Biochemist: A proline at the end of a cysteine-rich loop marks the site on our target, a YkgJ family cysteine cluster protein from Caldicellulosiruptor.

The target sequence is: MPSSILFNIPRHACLNCGACCGPVLATKSEIETVKRYVENSISQEEQKRLLSQKKHPLVCPYRDIQMKKCAIYPVRPLICRLFGVVKEMECKYGNSYELDGESFLSPHEEYFFLPNFLKGR

The starting minibinder, 89 residues long, is: GPKVEDIVFKKYRLKKLFNDPEIDLMIIIYAAKQLLNNDFDGDLSSDDRRELREILRLAERLLERGDYDKDRIDRAFERLMRIIMRVYN

How should I read the comparisons?

Structural biologist: Structures and outcomes alike are computed, and no experiment supports them.

Biochemist: The first trial is D43Q, in a binder loop. What happens?

Structural biologist: It is predicted to bind worse. Asp43 forms a salt bridge with the target's Lys54, which neutral glutamine cannot reproduce. That may be the cause, but the variant has no reliable placement to inspect.

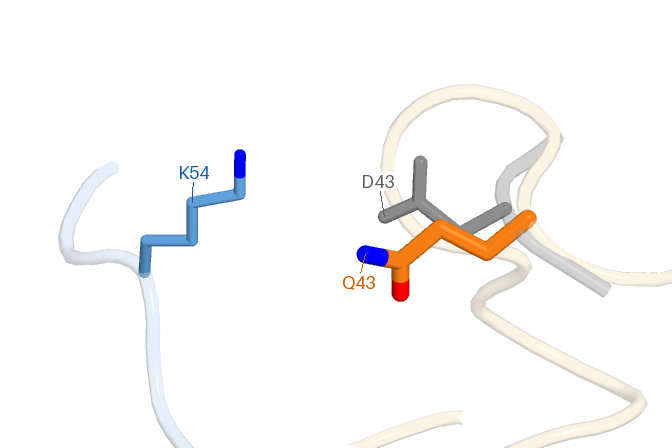
D43Q beside target Lys54, with the old side chain gray, the new one orange and the target's residues blue. Each close-up shows one of several predicted models, with close polar atoms joined by dashes; only those that persist from model to model count as bonds in the text.

Biochemist: What about P2L?

Structural biologist: It underperforms in silico. The binder's loop residue Pro2 has no consistent partner on the target, and the leucine variant docks uncertainly, so contacts offer no explanation.

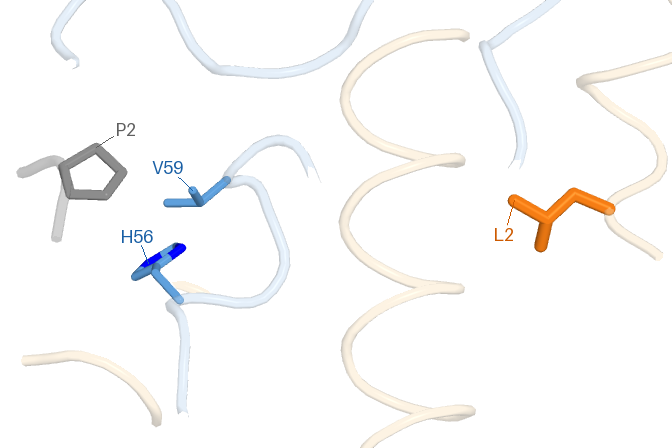
P2L laid onto the earlier design's pose, near target His56 and Val59.

Biochemist: And M85D, in the binder's fourth helix?

Structural biologist: It scores about the same and is not kept. Neither side chain steadily touches the target. Nearby, binder Ile84 and Tyr88 gain contacts without evident benefit.

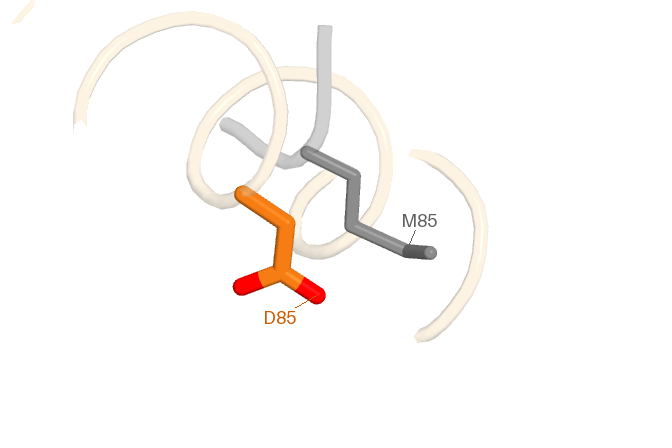
M85D, with no target residue close enough to draw.

Biochemist: How does Y30L fare, in the second helix?

Structural biologist: It is a poorer predicted binder. Tyr30 rests against the target's Pro23 and Phe113, and leucine may be a poor substitute for a flat ring there. The variant's binding mode is unresolved.

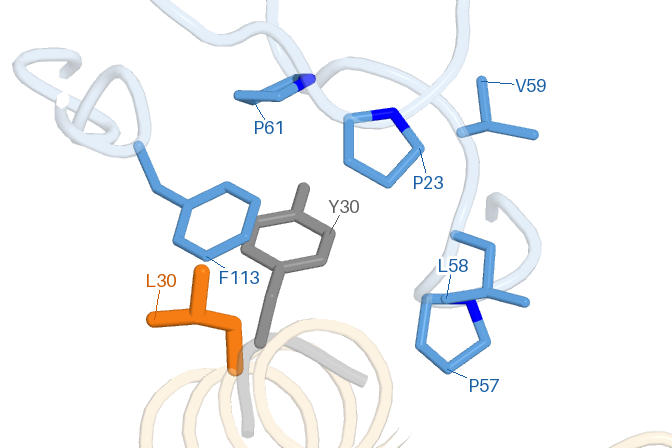
Y30L with target residues including Pro23 and Phe113.

Biochemist: What does L17M/Y30W do?

Structural biologist: The pair is inferior by the score. It alters both Tyr30 and the first helix's Leu17, which lies against target Glu88, Met89 and Gly101. No trustworthy pose emerges, and neither change can be blamed alone.

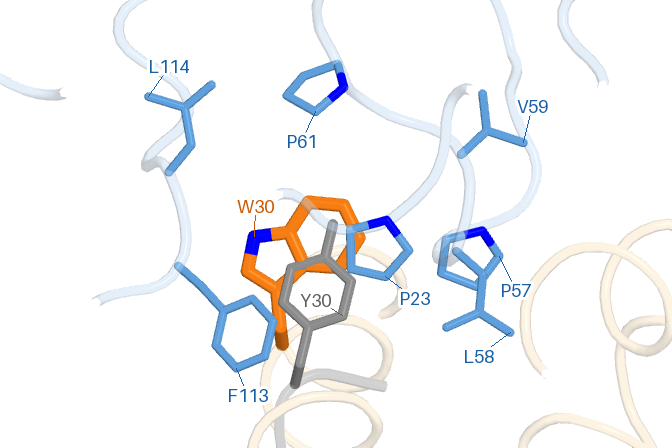
Y30W near target Pro23, Leu58 and Phe113.

Biochemist: And L17V by itself?

Structural biologist: That underperforms too, so the starting design remains the best design so far. Valine is shorter and branches next to the backbone, so it may fit leucine's site poorly, though the model is too uncertain to show that.

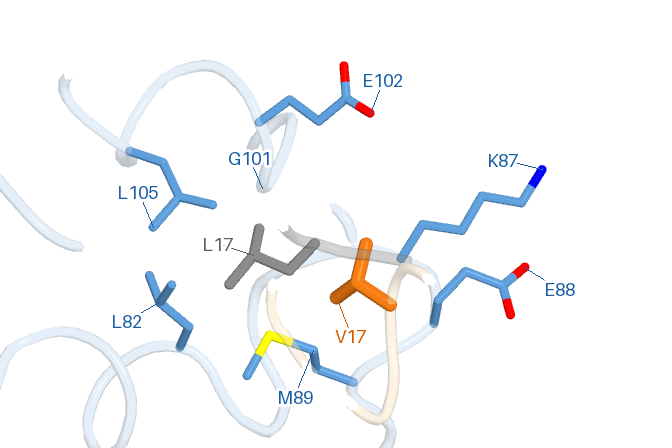
L17V near target Glu88, Met89 and Gly101.

Biochemist: What comes of K10Y, in the first helix?

Structural biologist: It is predicted to bind far better and becomes the best design so far. Lys10 touches only the target's Phe83. Tyrosine keeps that contact, lies against Cys20, Gly22 and Pro23, and hydrogen-bonds to the Pro23 backbone. A broad ring with a polar tip plausibly suits this loop, where glycine leaves the main chain accessible. Binder Arg13 also gains a hydrogen bond to the backbone of target Glu90.

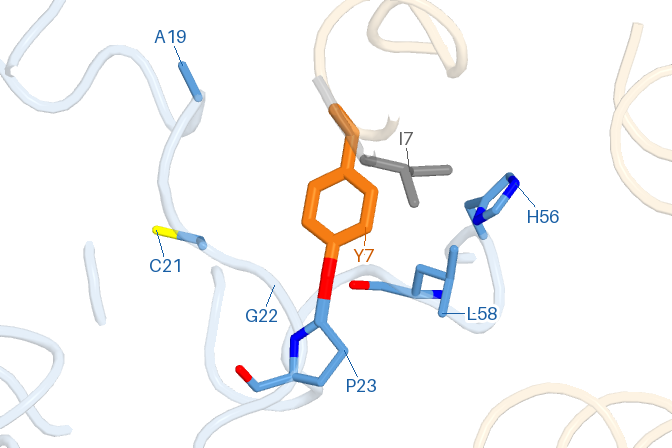
I7Y near target Pro23, His56 and Leu58.

Biochemist: Just before that trial comes I7Y, made on the starting design. How does it compare with the start?

Structural biologist: It is about level by the score and is not carried forward. Ile7 only grazes the target's Leu58, whereas tyrosine settles against it and the pose shifts. Closer contact there brings no predicted gain, so K10Y is made on the unchanged starting design.

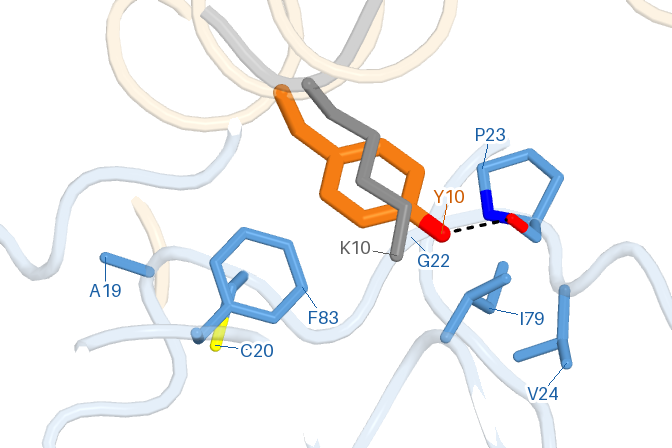
K10Y with target Cys20, Gly22, Pro23 and Phe83.

Biochemist: With Tyr10 in the binder, what does I23Y do?

Structural biologist: It makes a poorer predicted binder. Ile23 just brushes target Leu25 and Tyr111, while tyrosine leans on Tyr111 and hydrogen-bonds to its backbone. However, binder Leu17 loses target Leu82, and binder Ala31 loses target Leu58. The local gain may cost fit elsewhere.

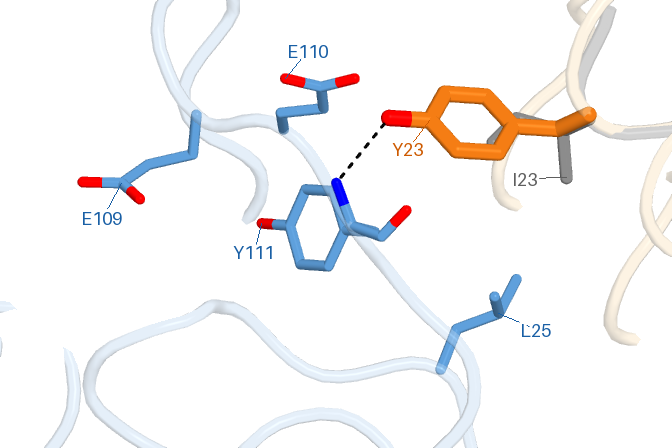
I23Y near target Leu25 and Tyr111.

Biochemist: How about F9N/L17F?

Structural biologist: It outperforms the best design so far in silico, and both changes are kept. Position 9 has no steady target contact either way. Phe17 meets the same target residues as Leu17 does by now: Ile79, Leu82, Glu88, Met89, Gly101 and Leu105. The ring might fill this largely hydrophobic pocket more fully, but this trial cannot divide the credit.

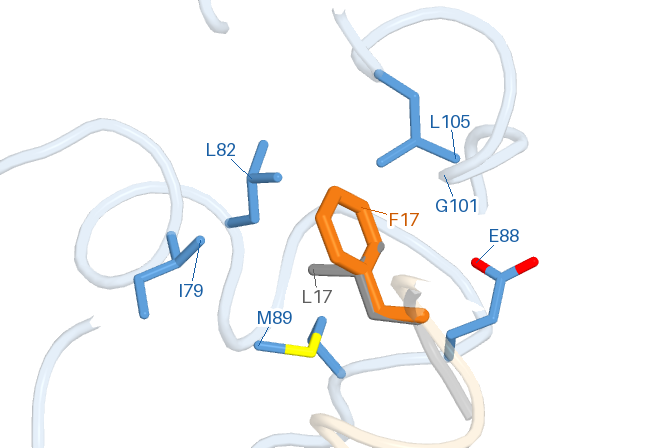
L17F among target Ile79, Leu82, Met89 and Leu105.

Biochemist: And F17V/Y30V?

Structural biologist: It is far inferior by the score. Small valines replace the rings facing that pocket and the target's Pro23 and Phe113, and the binder can no longer be placed with confidence. Lost packing at either or both sites is a likely cause.

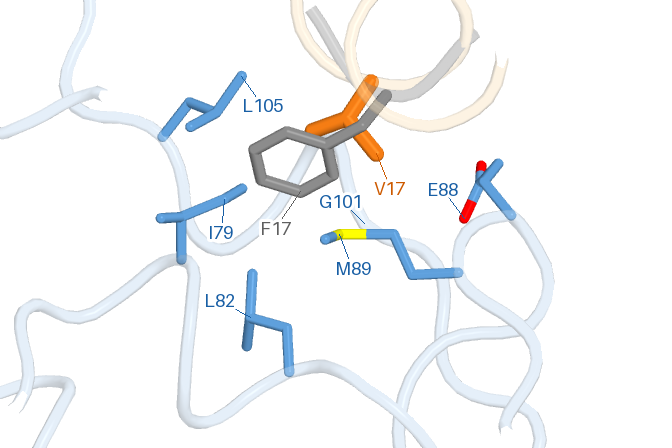
F17V with target Ile79, Leu82, Met89 and Leu105.

Biochemist: What about F17I?

Structural biologist: It is predicted to bind far worse. Isoleucine keeps most of the pocket contacts but loses target Leu82. Like valine, it branches at the beta carbon, which suggests that shape matters here as well as hydrophobicity.

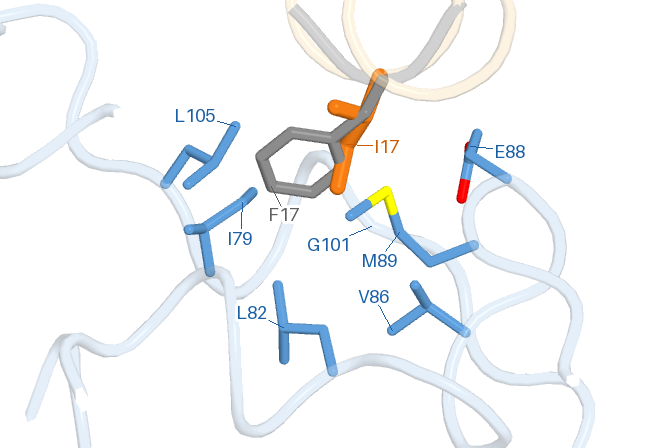
F17I near target Leu82, Val86 and Met89.

Biochemist: How does D47R fare, in the third helix?

Structural biologist: Predicted binding is essentially unchanged, and the binder keeps Asp47. Neither residue holds a contact with the target, which may be why reversing the charge matters little.

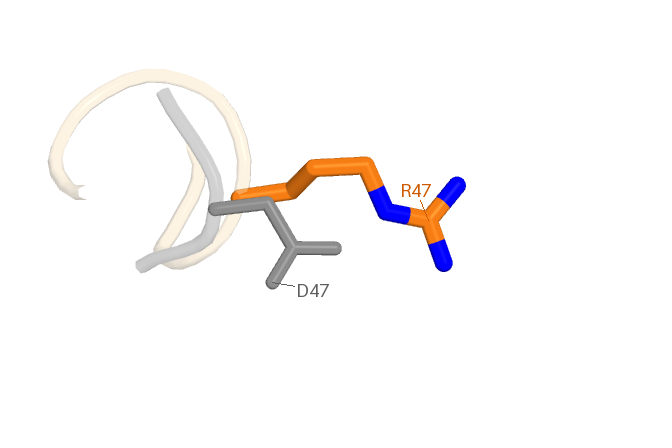
D47R, with no target residue near enough to show.

Biochemist: And K11L?

Structural biologist: It is superior by the score and is carried forward. Lys11 lies against target Leu58, whereas leucine meets Pro23. Binder Leu35 and Ile84 also pick up target Pro57 and Leu58, respectively. Taking a charge away from this nonpolar patch may be what helps.

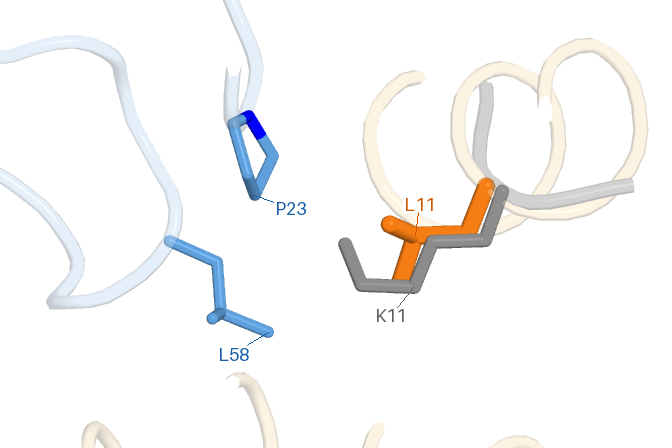
K11L beside target Pro23 and Leu58.

Biochemist: What happens with A31Y?

Structural biologist: It underperforms in silico. Ala31 sits against target Leu58, and tyrosine reaches Pro23 as well. But binder Leu11, Ile27 and Gln34 lose target Pro23, Phe113 and Leu58, respectively, and binder Lys3 approaches the like-charged target Lys92. The large ring probably crowds its neighbours.

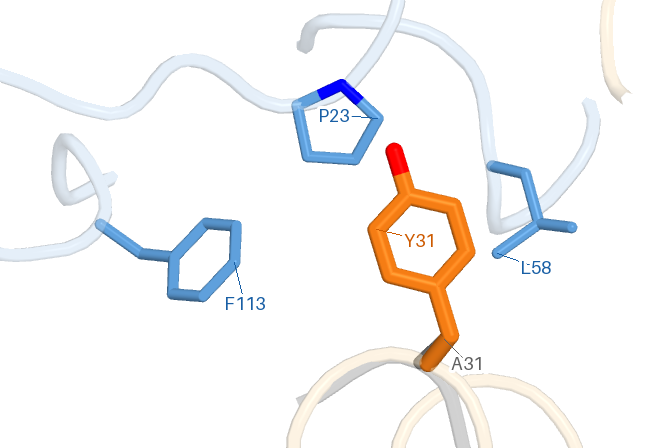
A31Y with target Pro23, Leu58 and Phe113.

Biochemist: And Y10A/A31Q?

Structural biologist: That is a far poorer predicted binder. Ala10 retains target Cys20 and Phe83 but loses Gly22, Pro23 and the backbone hydrogen bond. Gln31 still touches target Leu58, while binder Gln34 and Leu35 let go of it, and Gln34 loses its hydrogen bond to target Pro57. Either change could contribute.

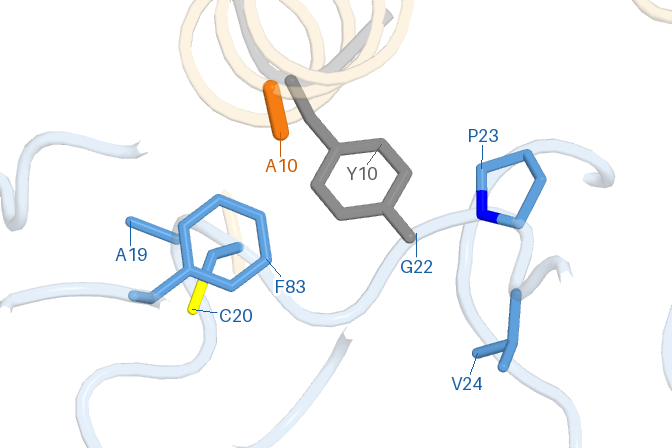
Y10A near target Cys20, Gly22, Pro23 and Phe83.

Biochemist: What does F18Q/N38V give?

Structural biologist: A design predicted to bind worse. Phe18 nestles among target Leu25, Ile79, Leu105 and Tyr111, of which glutamine keeps only Leu25. Position 38 touches target Pro57 either way. Lost hydrophobic packing is a reasonable suspect, although the changes are not separated.

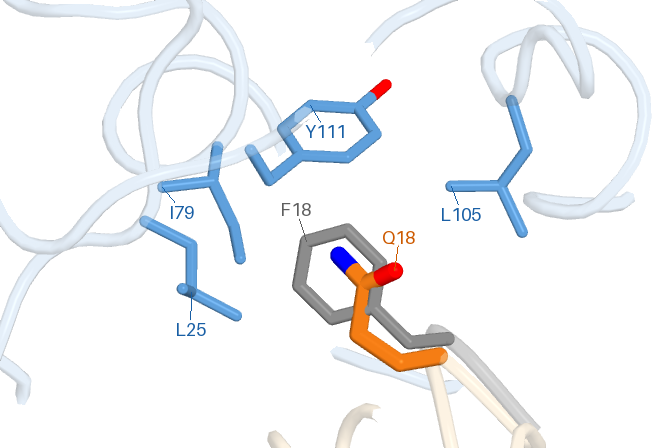
F18Q among target Leu25, Ile79, Leu105 and Tyr111.

Biochemist: What about going back, with F17L?

Structural biologist: It performs about equally in silico, so the binder keeps Phe17. Leucine reaches the same target residues, including Leu82. The pocket apparently accepts either, which cautions against crediting the earlier paired gain to phenylalanine alone.

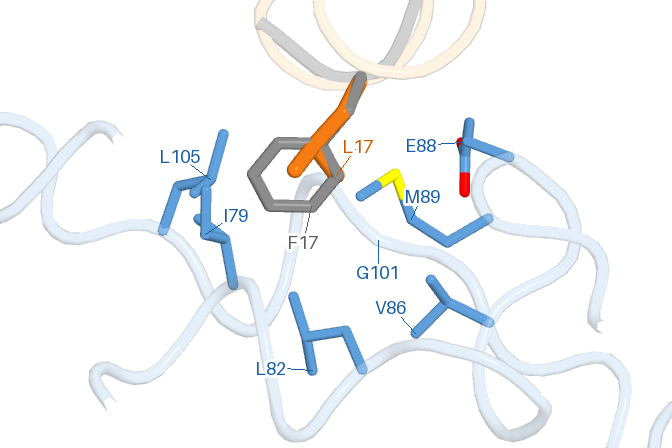
F17L with target Ile79, Leu82, Met89 and Leu105.

Biochemist: And L11N?

Structural biologist: It is comparable by the score, and the binder keeps Leu11. Asparagine gives up the contact with target Pro23 at no evident cost, so the gain from K11L probably owes more to removing lysine than to leucine's packing.

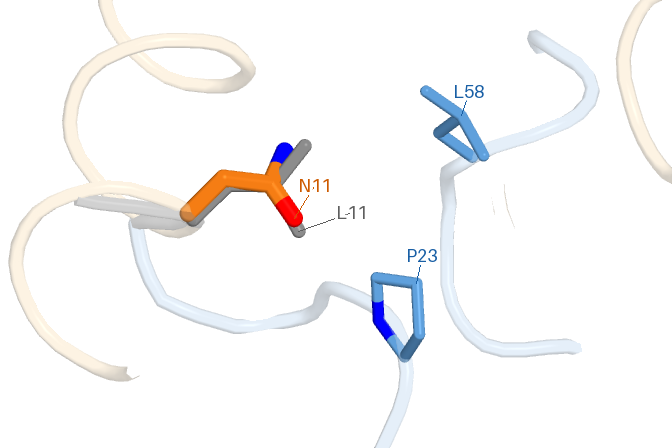
L11N near target Pro23 and Leu58.

Biochemist: Which design is best overall?

Structural biologist: The one carrying F9N/K10Y/K11L/L17F. It is predicted to bind far better than the start, with a confidently modelled interface.

Its sequence is: GPKVEDIVNYLYRLKKFFNDPEIDLMIIIYAAKQLLNNDFDGDLSSDDRRELREILRLAERLLERGDYDKDRIDRAFERLMRIIMRVYN

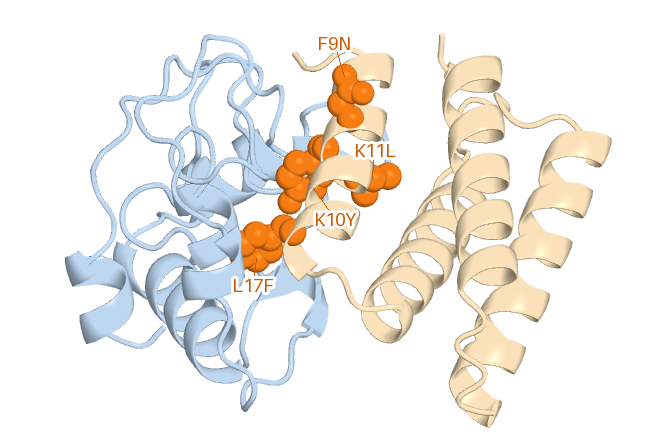
The whole final complex, target pale blue and binder pale orange, with side chains that differ from the start as orange spheres.

Biochemist: So what does this target want from a binder?

Structural biologist: The predictions favor a first helix with tyrosine at position 10, covering the target loop around Pro23 and hydrogen-bonding to its backbone. They favor phenylalanine or leucine at 17, reaching target Leu82, and an uncharged residue at 11. Binder Phe18 appears worth keeping for its hydrophobic packing. On the second helix, they favor Tyr30 against target Pro23 and Phe113, with a small residue at 31 against target Leu58.

They argue against valine or isoleucine at binder position 17, leucine at 30 and bulky tyrosines at 23 or 31. They also prefer the binder's Pro2 and Asp43 to the replacements tried, for less clear reasons. An added contact seems to be a poor bargain when it displaces existing packing.